Client: The target is 2,4-dihydroxyhept-2-ene-1,7-dioic acid aldolase from Gammaproteobacteria, and the design is a 68-residue minibinder.

Target sequence: MADCSAVIATSNGLGYLKKLCIHFAQKVEADWQDHSGYVQFAMGRCELSATDGQLAVRCRADNDHDLQLVADTVKSHFDRFAVRDRLVLHWD

Starting design: SKRAIKAELERILEFYRGIPQIYDKFMGAINDVFAGMEDEEETEEDEEFALDLLNYLLRSIRRFLRSQ

Here is the predicted structure of the unmutated complex.
């Protein structure tokens, strides 16, 4: 099991969480409730949590190759959605 | 247009006002995602996202109705 995580400082963490979940739900199982969400990709899983001033993102997969696929997909979409706020996801 | 899709979302949601797992969830999503966009120039990405939200709502309603 491989994983990676990121924390983004933003007052709009819940908005980005919903946007990511709604977008990916077109192709895979994804949902949110309250301040938590998930995206279940074929090769791994992404979990999101929004708290005051932060969005926390954690990806996991069975191996490093699949983890990279999940993480790159999540990052590319977050970065595109967050262009107006000048935010970029950096994995820890 | 995202404005027309937003209005359609709100119209559909009125039928589910008594069902918080639909109404509150999706009104919250509209508010959190479309906030402040009335004065902004609409993009194709904005319209695509609005359609995604509409499709997600319809699937959520279908799942809810099947669980009755």
């Amino acid at each position: 099991m491989a994983d990676c995580s990121a924390v983004i400082a933003t007052s709009n963490g819940l908005g980005y969480l919903k946007k990511l979940c709604i977008h990916f739900a077109q192709k895979v199982e994804a949902d949110w409730q309250d301040h938590s969400g998930y995206v279940q990709f074929a090769m791994g899983r992404c979990e999101l949590s929004a708290t005051d001033g932060q969005l926390a993102v954690r990806c996991r997969a069975d191996n490093d190759h699949d983890l990279q696929l999940v993480a790159d997909t999540v990052k590319s979409h977050f970065d595109r959605f967050a262009v107006r706020d000048r935010l970029v996801l950096h994995w820890d | 247009s995202k404005r027309a899709i937003k209005a359609e979302l709100e119209r559909i949601l009125e039928f589910y006002r008594g069902i918080p797992q639909i109404y509150d969830k999706f009104m919250g999503a509209i508010n959190d995602v479309f906030a402040g966009m009335e004065d902004e120039e609409e993009t194709e990405e904005d319209e695509e996202f609005a359609l995604d939200l509409l499709n997600y709502l319809l699937r959520s309603i279908r799942r809810f109705l099947r669980s009755q």

How does the binder sit?

Consultant: Every structure and binding effect here is computed rather than measured. From binder helix 2, K25 and D32 form salt bridges with target D31 and K18. From helix 3, F49 and L53 rest on target I22, and Y56 lies against target W32. Binder E40, E45 and D46 pair with the target's R80 or R84.

Client: What do F49Q and R59I, both in helix 3, do in the first trial?

Consultant: Predicted binding is about the same, so the start remains the running best. Q49 keeps contact with target K19 but loses I22, and I59 gives up a hydrogen bond to the backbone of target A25. A new hydrogen bond from binder D52 to target H23 may offset these losses.

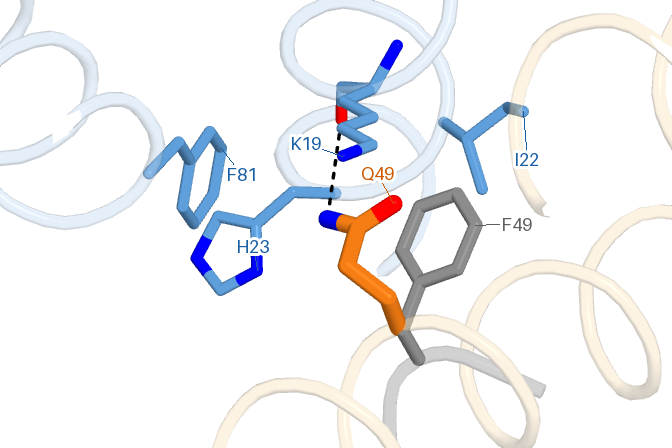
F49Q, with the old side chain gray, the new one orange, and target K19, I22, H23 and F81 blue. Only one of the repeated predictions is pictured each time, with dashes for its possible hydrogen bonds; the text follows the consensus of the predictions, so the two can differ.

Client: What about D52E, in the same helix?

Consultant: It is predicted to bind more tightly and becomes the running best. E52 keeps the contacts with target Q26 and adds packing and a hydrogen bond with H23. The extra methylene probably makes the histidine easier to reach.

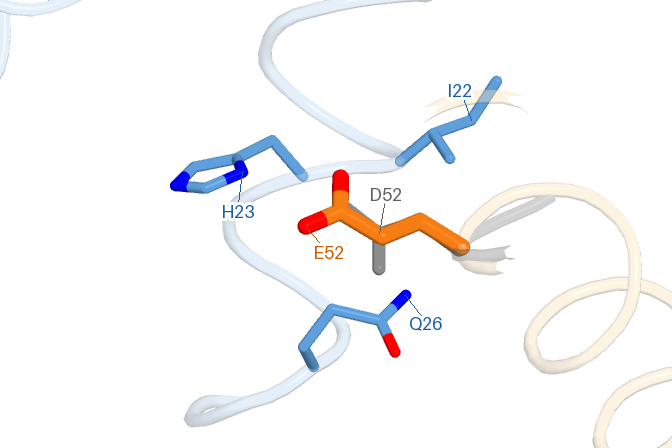
D52E beside target I22, H23 and Q26.

Client: And V33I, in helix 2?

Consultant: It comes out level in the prediction and is not kept. Valine only grazes target G15 and K18, while the larger isoleucine settles against K18 without evident benefit.

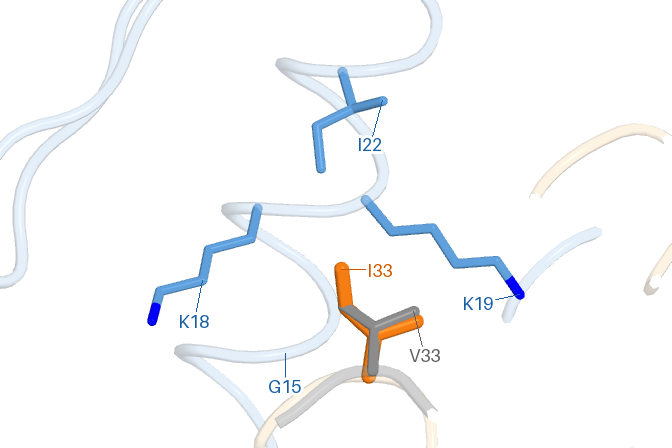
V33I with target G15, K18, K19 and I22.

Client: How do D46E and L53R fare in helix 3?

Consultant: They are predicted to destabilize the complex greatly. No reliable placement emerges, so the fate of D46's salt bridge to target R84 and L53's contact with target I22 is unknown. A charge facing nonpolar I22 is a plausible cause, but neither change is isolated.

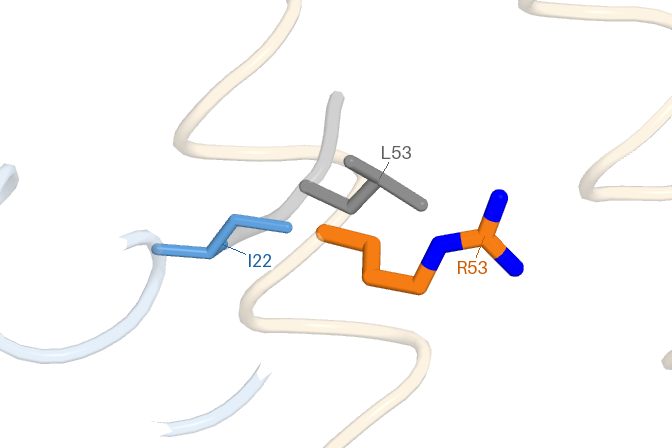
L53R near target I22.

Client: What happens with E52T?

Consultant: Predicted binding is weaker. Threonine touches target I22 and Q26, and binder V33 gains contact with target K19, but the hydrogen bonds to target H23 and Q26 disappear. The new packing apparently cannot replace them.

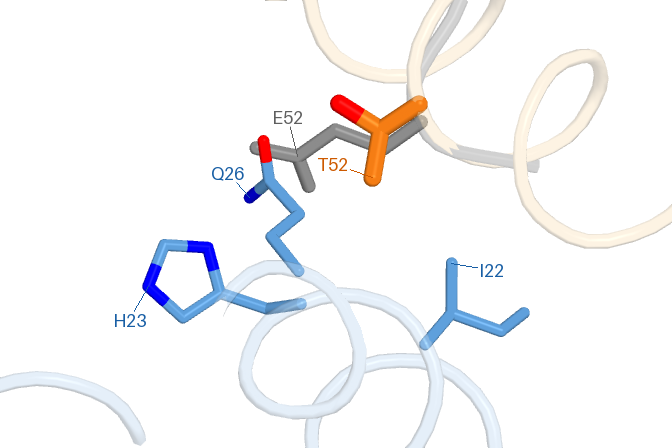
E52T with target I22, H23 and Q26.

Client: And Y56Q, further along helix 3?

Consultant: It is predicted to be tolerated, leaving the running best as it is. Tyrosine contacts target I22, A25 and W32 and hydrogen bonds to D31 and the A30 backbone, whereas glutamine keeps only A25. New contacts may compensate: binder F26 meets target W32, and binder D32 meets target L14.

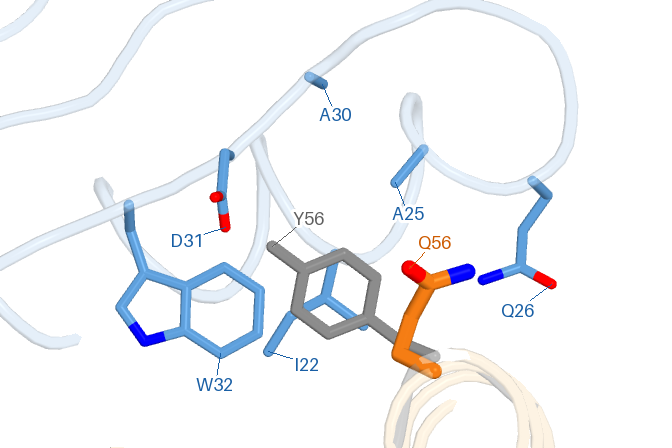
Y56Q among target I22, A25, A30, D31 and W32.

Client: What does the loop change G18N do?

Consultant: The prediction hardly moves, and glycine stays. Neither residue makes lasting contact with the target.

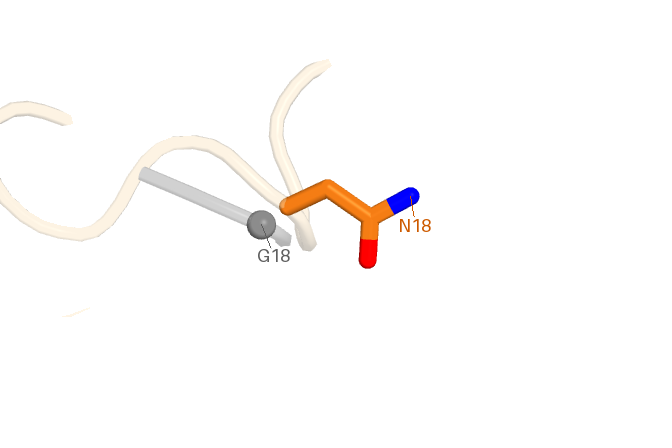
G18N, with no target residue near enough to draw.

Client: How about E40D in a loop, with E45K in helix 3?

Consultant: The pair comes out behind in the prediction. The shorter D40 loses the salt bridge to target R84, and K45 loses the one to target R80, facing it with a like charge. Either loss could be responsible.

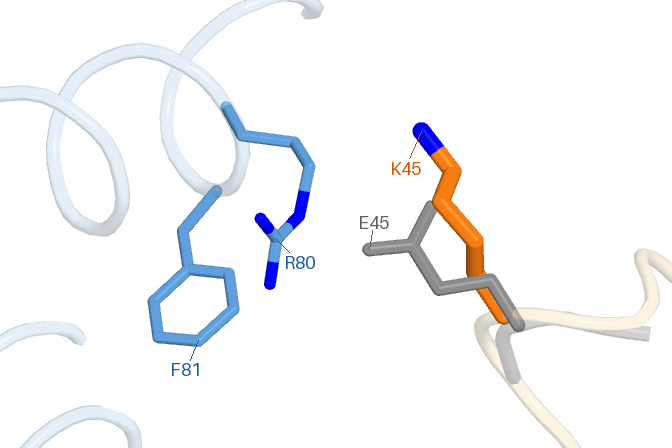
E45K near target R80 and F81.

Client: And R59P?

Consultant: It is predicted to be severely damaging. The bond to target A25 goes, as does binder Y56's bond to the target A30 backbone. Earlier trials lose each without penalty, so the likelier cause is proline distorting helix 3.

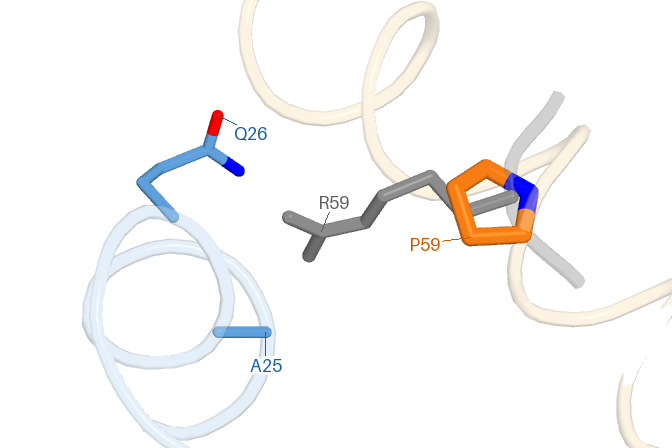
R59P beside target A25 and Q26.

Client: What does E52Q give?

Consultant: It is predicted to bind more weakly. Glutamine holds target Q26 but loses H23, although binder V33 picks up target K19. Since glutamine matches glutamate in length, the position seems to need charge as well as reach.

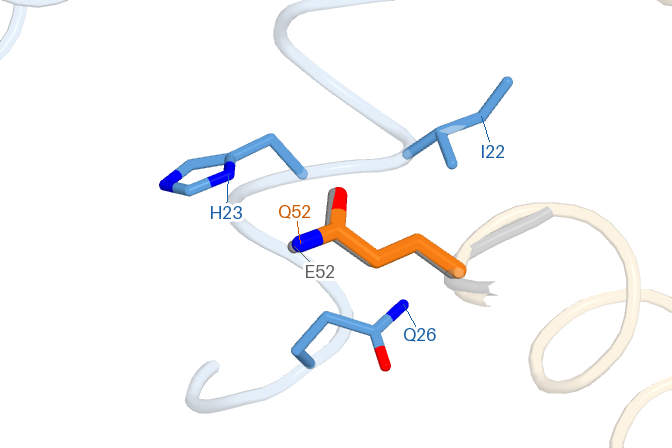
E52Q with target I22, H23 and Q26.

Client: What about A35R, in a loop, together with Y56F?

Consultant: They are predicted to stabilize the complex, and both join D52E in the running best. Position 35 has no persistent target contact before or after. F56 stays against target A25 and W32, giving up I22 and the hydroxyl's hydrogen bonds. These contacts do not explain the gain, and neither change can take sole credit.

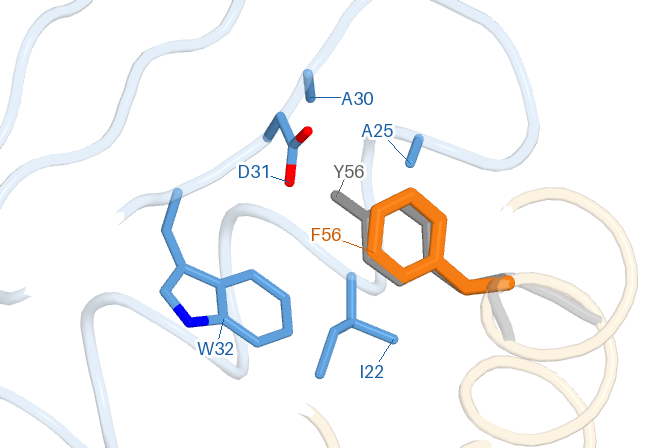
Y56F among target I22, A25, A30, D31 and W32.

Client: How does K25W do, in helix 2?

Consultant: Predicted binding is far weaker. Tryptophan still lies against target W32, but loses lysine's salt bridge to target D31 and hydrogen bond to the W32 backbone. A new contact between binder F56 and target I22 does not appear to compensate.

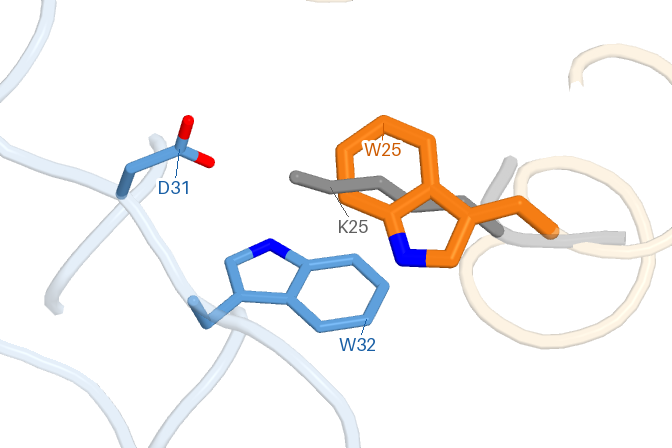
K25W beside target D31 and W32.

Client: And K25L with the loop change T43I?

Consultant: This also falls far behind in the prediction. Leucine keeps the packing on target W32 and loses both polar links, while binder F56 again reaches target I22. Position 43 only brushes target R84 either way. Both trials point to lysine's charged tip, though T43I may contribute.

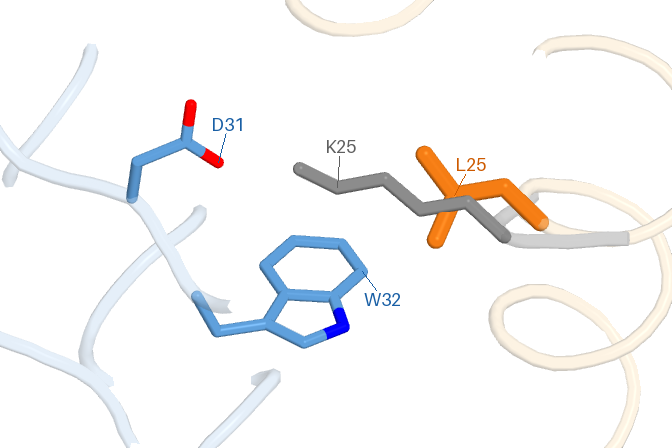
K25L beside target D31 and W32.

Client: What comes of E45Y with F56Y?

Consultant: They are predicted to destabilize the complex. Y56 regains a hydrogen bond to target D31, but Y45 loses the salt bridge to target R80 and scarcely reaches it. That fits a preference for an acid at 45, although the restored hydroxyl could also cost something.

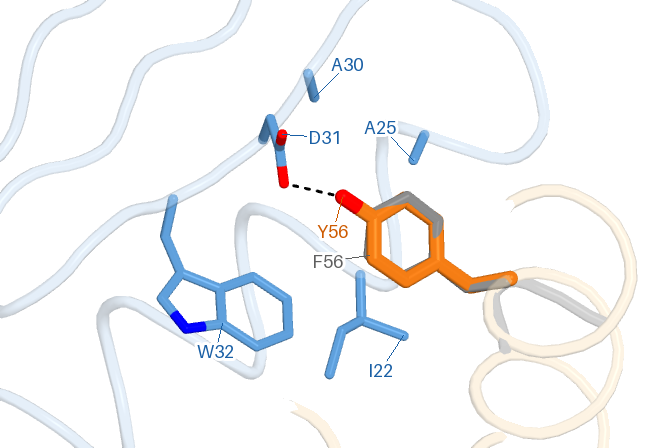
F56Y among target I22, A25, A30, D31 and W32.

Client: And R59Y?

Consultant: It is predicted to be tolerated, with no gain, so arginine stays. Tyrosine drops the bond to the target A25 backbone and just skims target E29, again suggesting that this bond is dispensable.

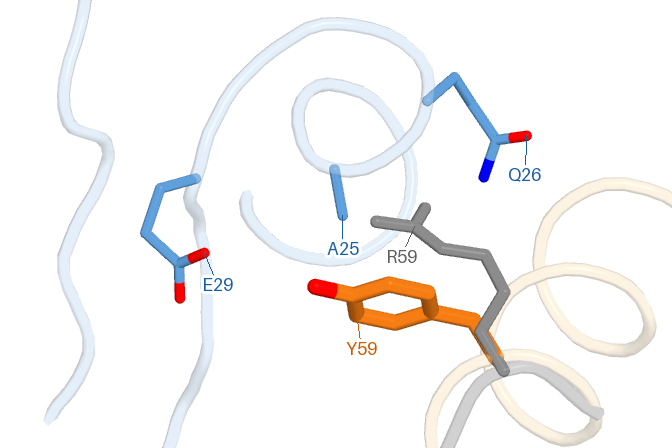
R59Y near target A25, Q26 and E29.

Client: What does D32V do in helix 2?

Consultant: It is predicted to bind more weakly. Valine trades the packing and salt bridge with target K18 for contact with G15 and K19. This lysine-bearing patch probably suits an acid better.

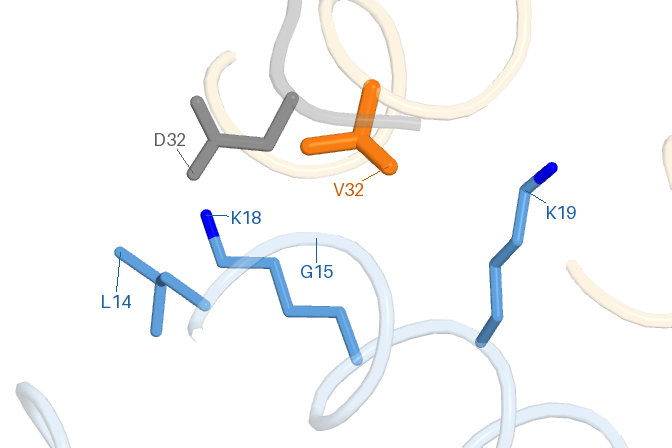
D32V with target L14, G15, K18 and K19.

Client: How about D32H with L53E?

Consultant: The pair is predicted to be severely damaging, and the binder's position is too uncertain to read contacts. The changes remove the acid paired with target K18 and put a charge where leucine meets target I22. Either or both could matter.

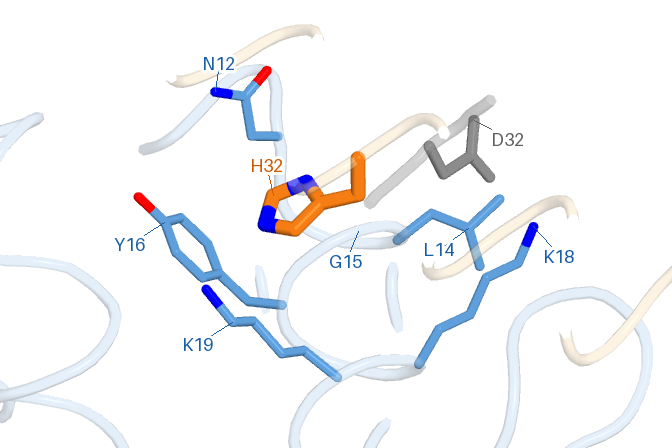
D32H near target L14, G15, K18 and K19.

Client: What happens with F56S, in helix 3?

Consultant: It comes out behind in the prediction, so phenylalanine stays. Serine gives up the packing on target A25 and W32 for a hydrogen bond to target Q26. Binder R59 also bonds to Q26, and binder F26 meets target W32. Serine is probably too small for this spot, since tyrosine, phenylalanine and glutamine all rest against target A25.

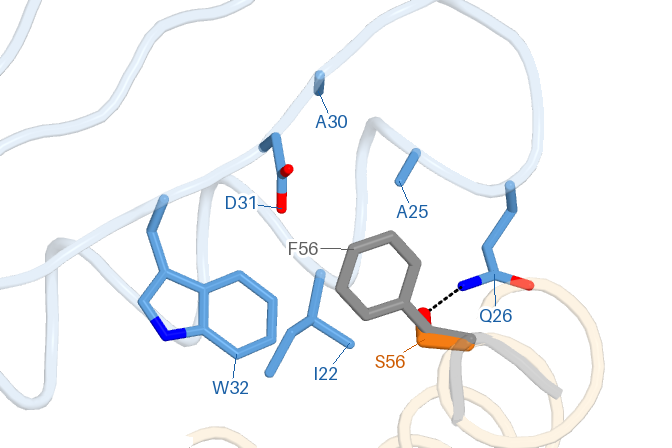
F56S among target I22, A25, Q26 and W32.

Client: And F49M?

Consultant: Predicted binding is stronger, and the change is kept. Methionine preserves the contacts with target K19 and I22 and adds F81, perhaps because a flexible nonpolar chain fits where a rigid ring cannot. Binder D32 and V33 also gain contact with target L14 and K19, respectively.

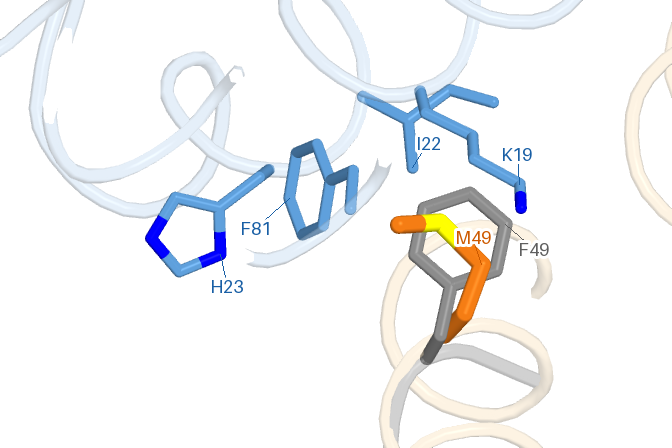
F49M with target K19, I22, H23 and F81.

Client: Which design is best overall?

Consultant: The one carrying A35R, F49M, D52E and Y56F. It comes out far ahead of the start in the prediction, with a confidently modelled interface.

Final design: SKRAIKAELERILEFYRGIPQIYDKFMGAINDVFRGMEDEEETEEDEEMALELLNFLLRSIRRFLRSQ

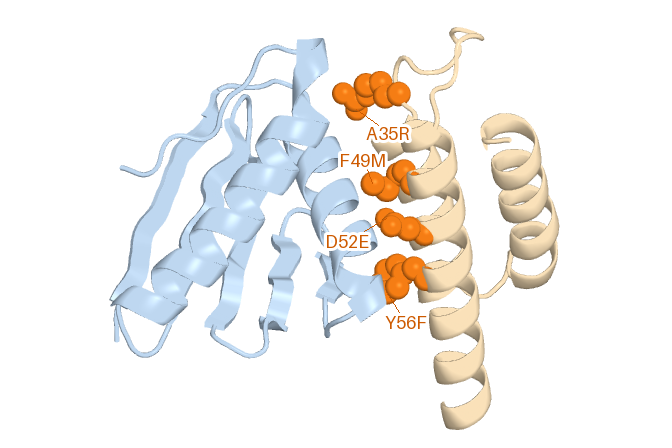
The final complex, with the target pale blue, the binder pale orange and the side chains that differ from the start as orange spheres.

Client: What does this target want from a binder?

Consultant: The predictions favor nonpolar packing flanked by matched polar partners. The clearest preferences are lysine at binder position 25 for target D31 and the W32 backbone, aspartate at 32 for target K18, and glutamate at 52 for target H23 and Q26. For packing, they favor methionine at 49 against target K19, I22 and F81, and phenylalanine at 56 against target A25 and W32. Leucine at 53 on target I22 and glutamate at 45 beside target R80 also look worth keeping, though that evidence comes from paired changes.

Binder positions 18, 33 and 59 allow some variation. The predictions argue against proline at 59 in the helix, hydrophobic replacements for K25 or D32, serine at 56 and, less certainly, a charge at 53.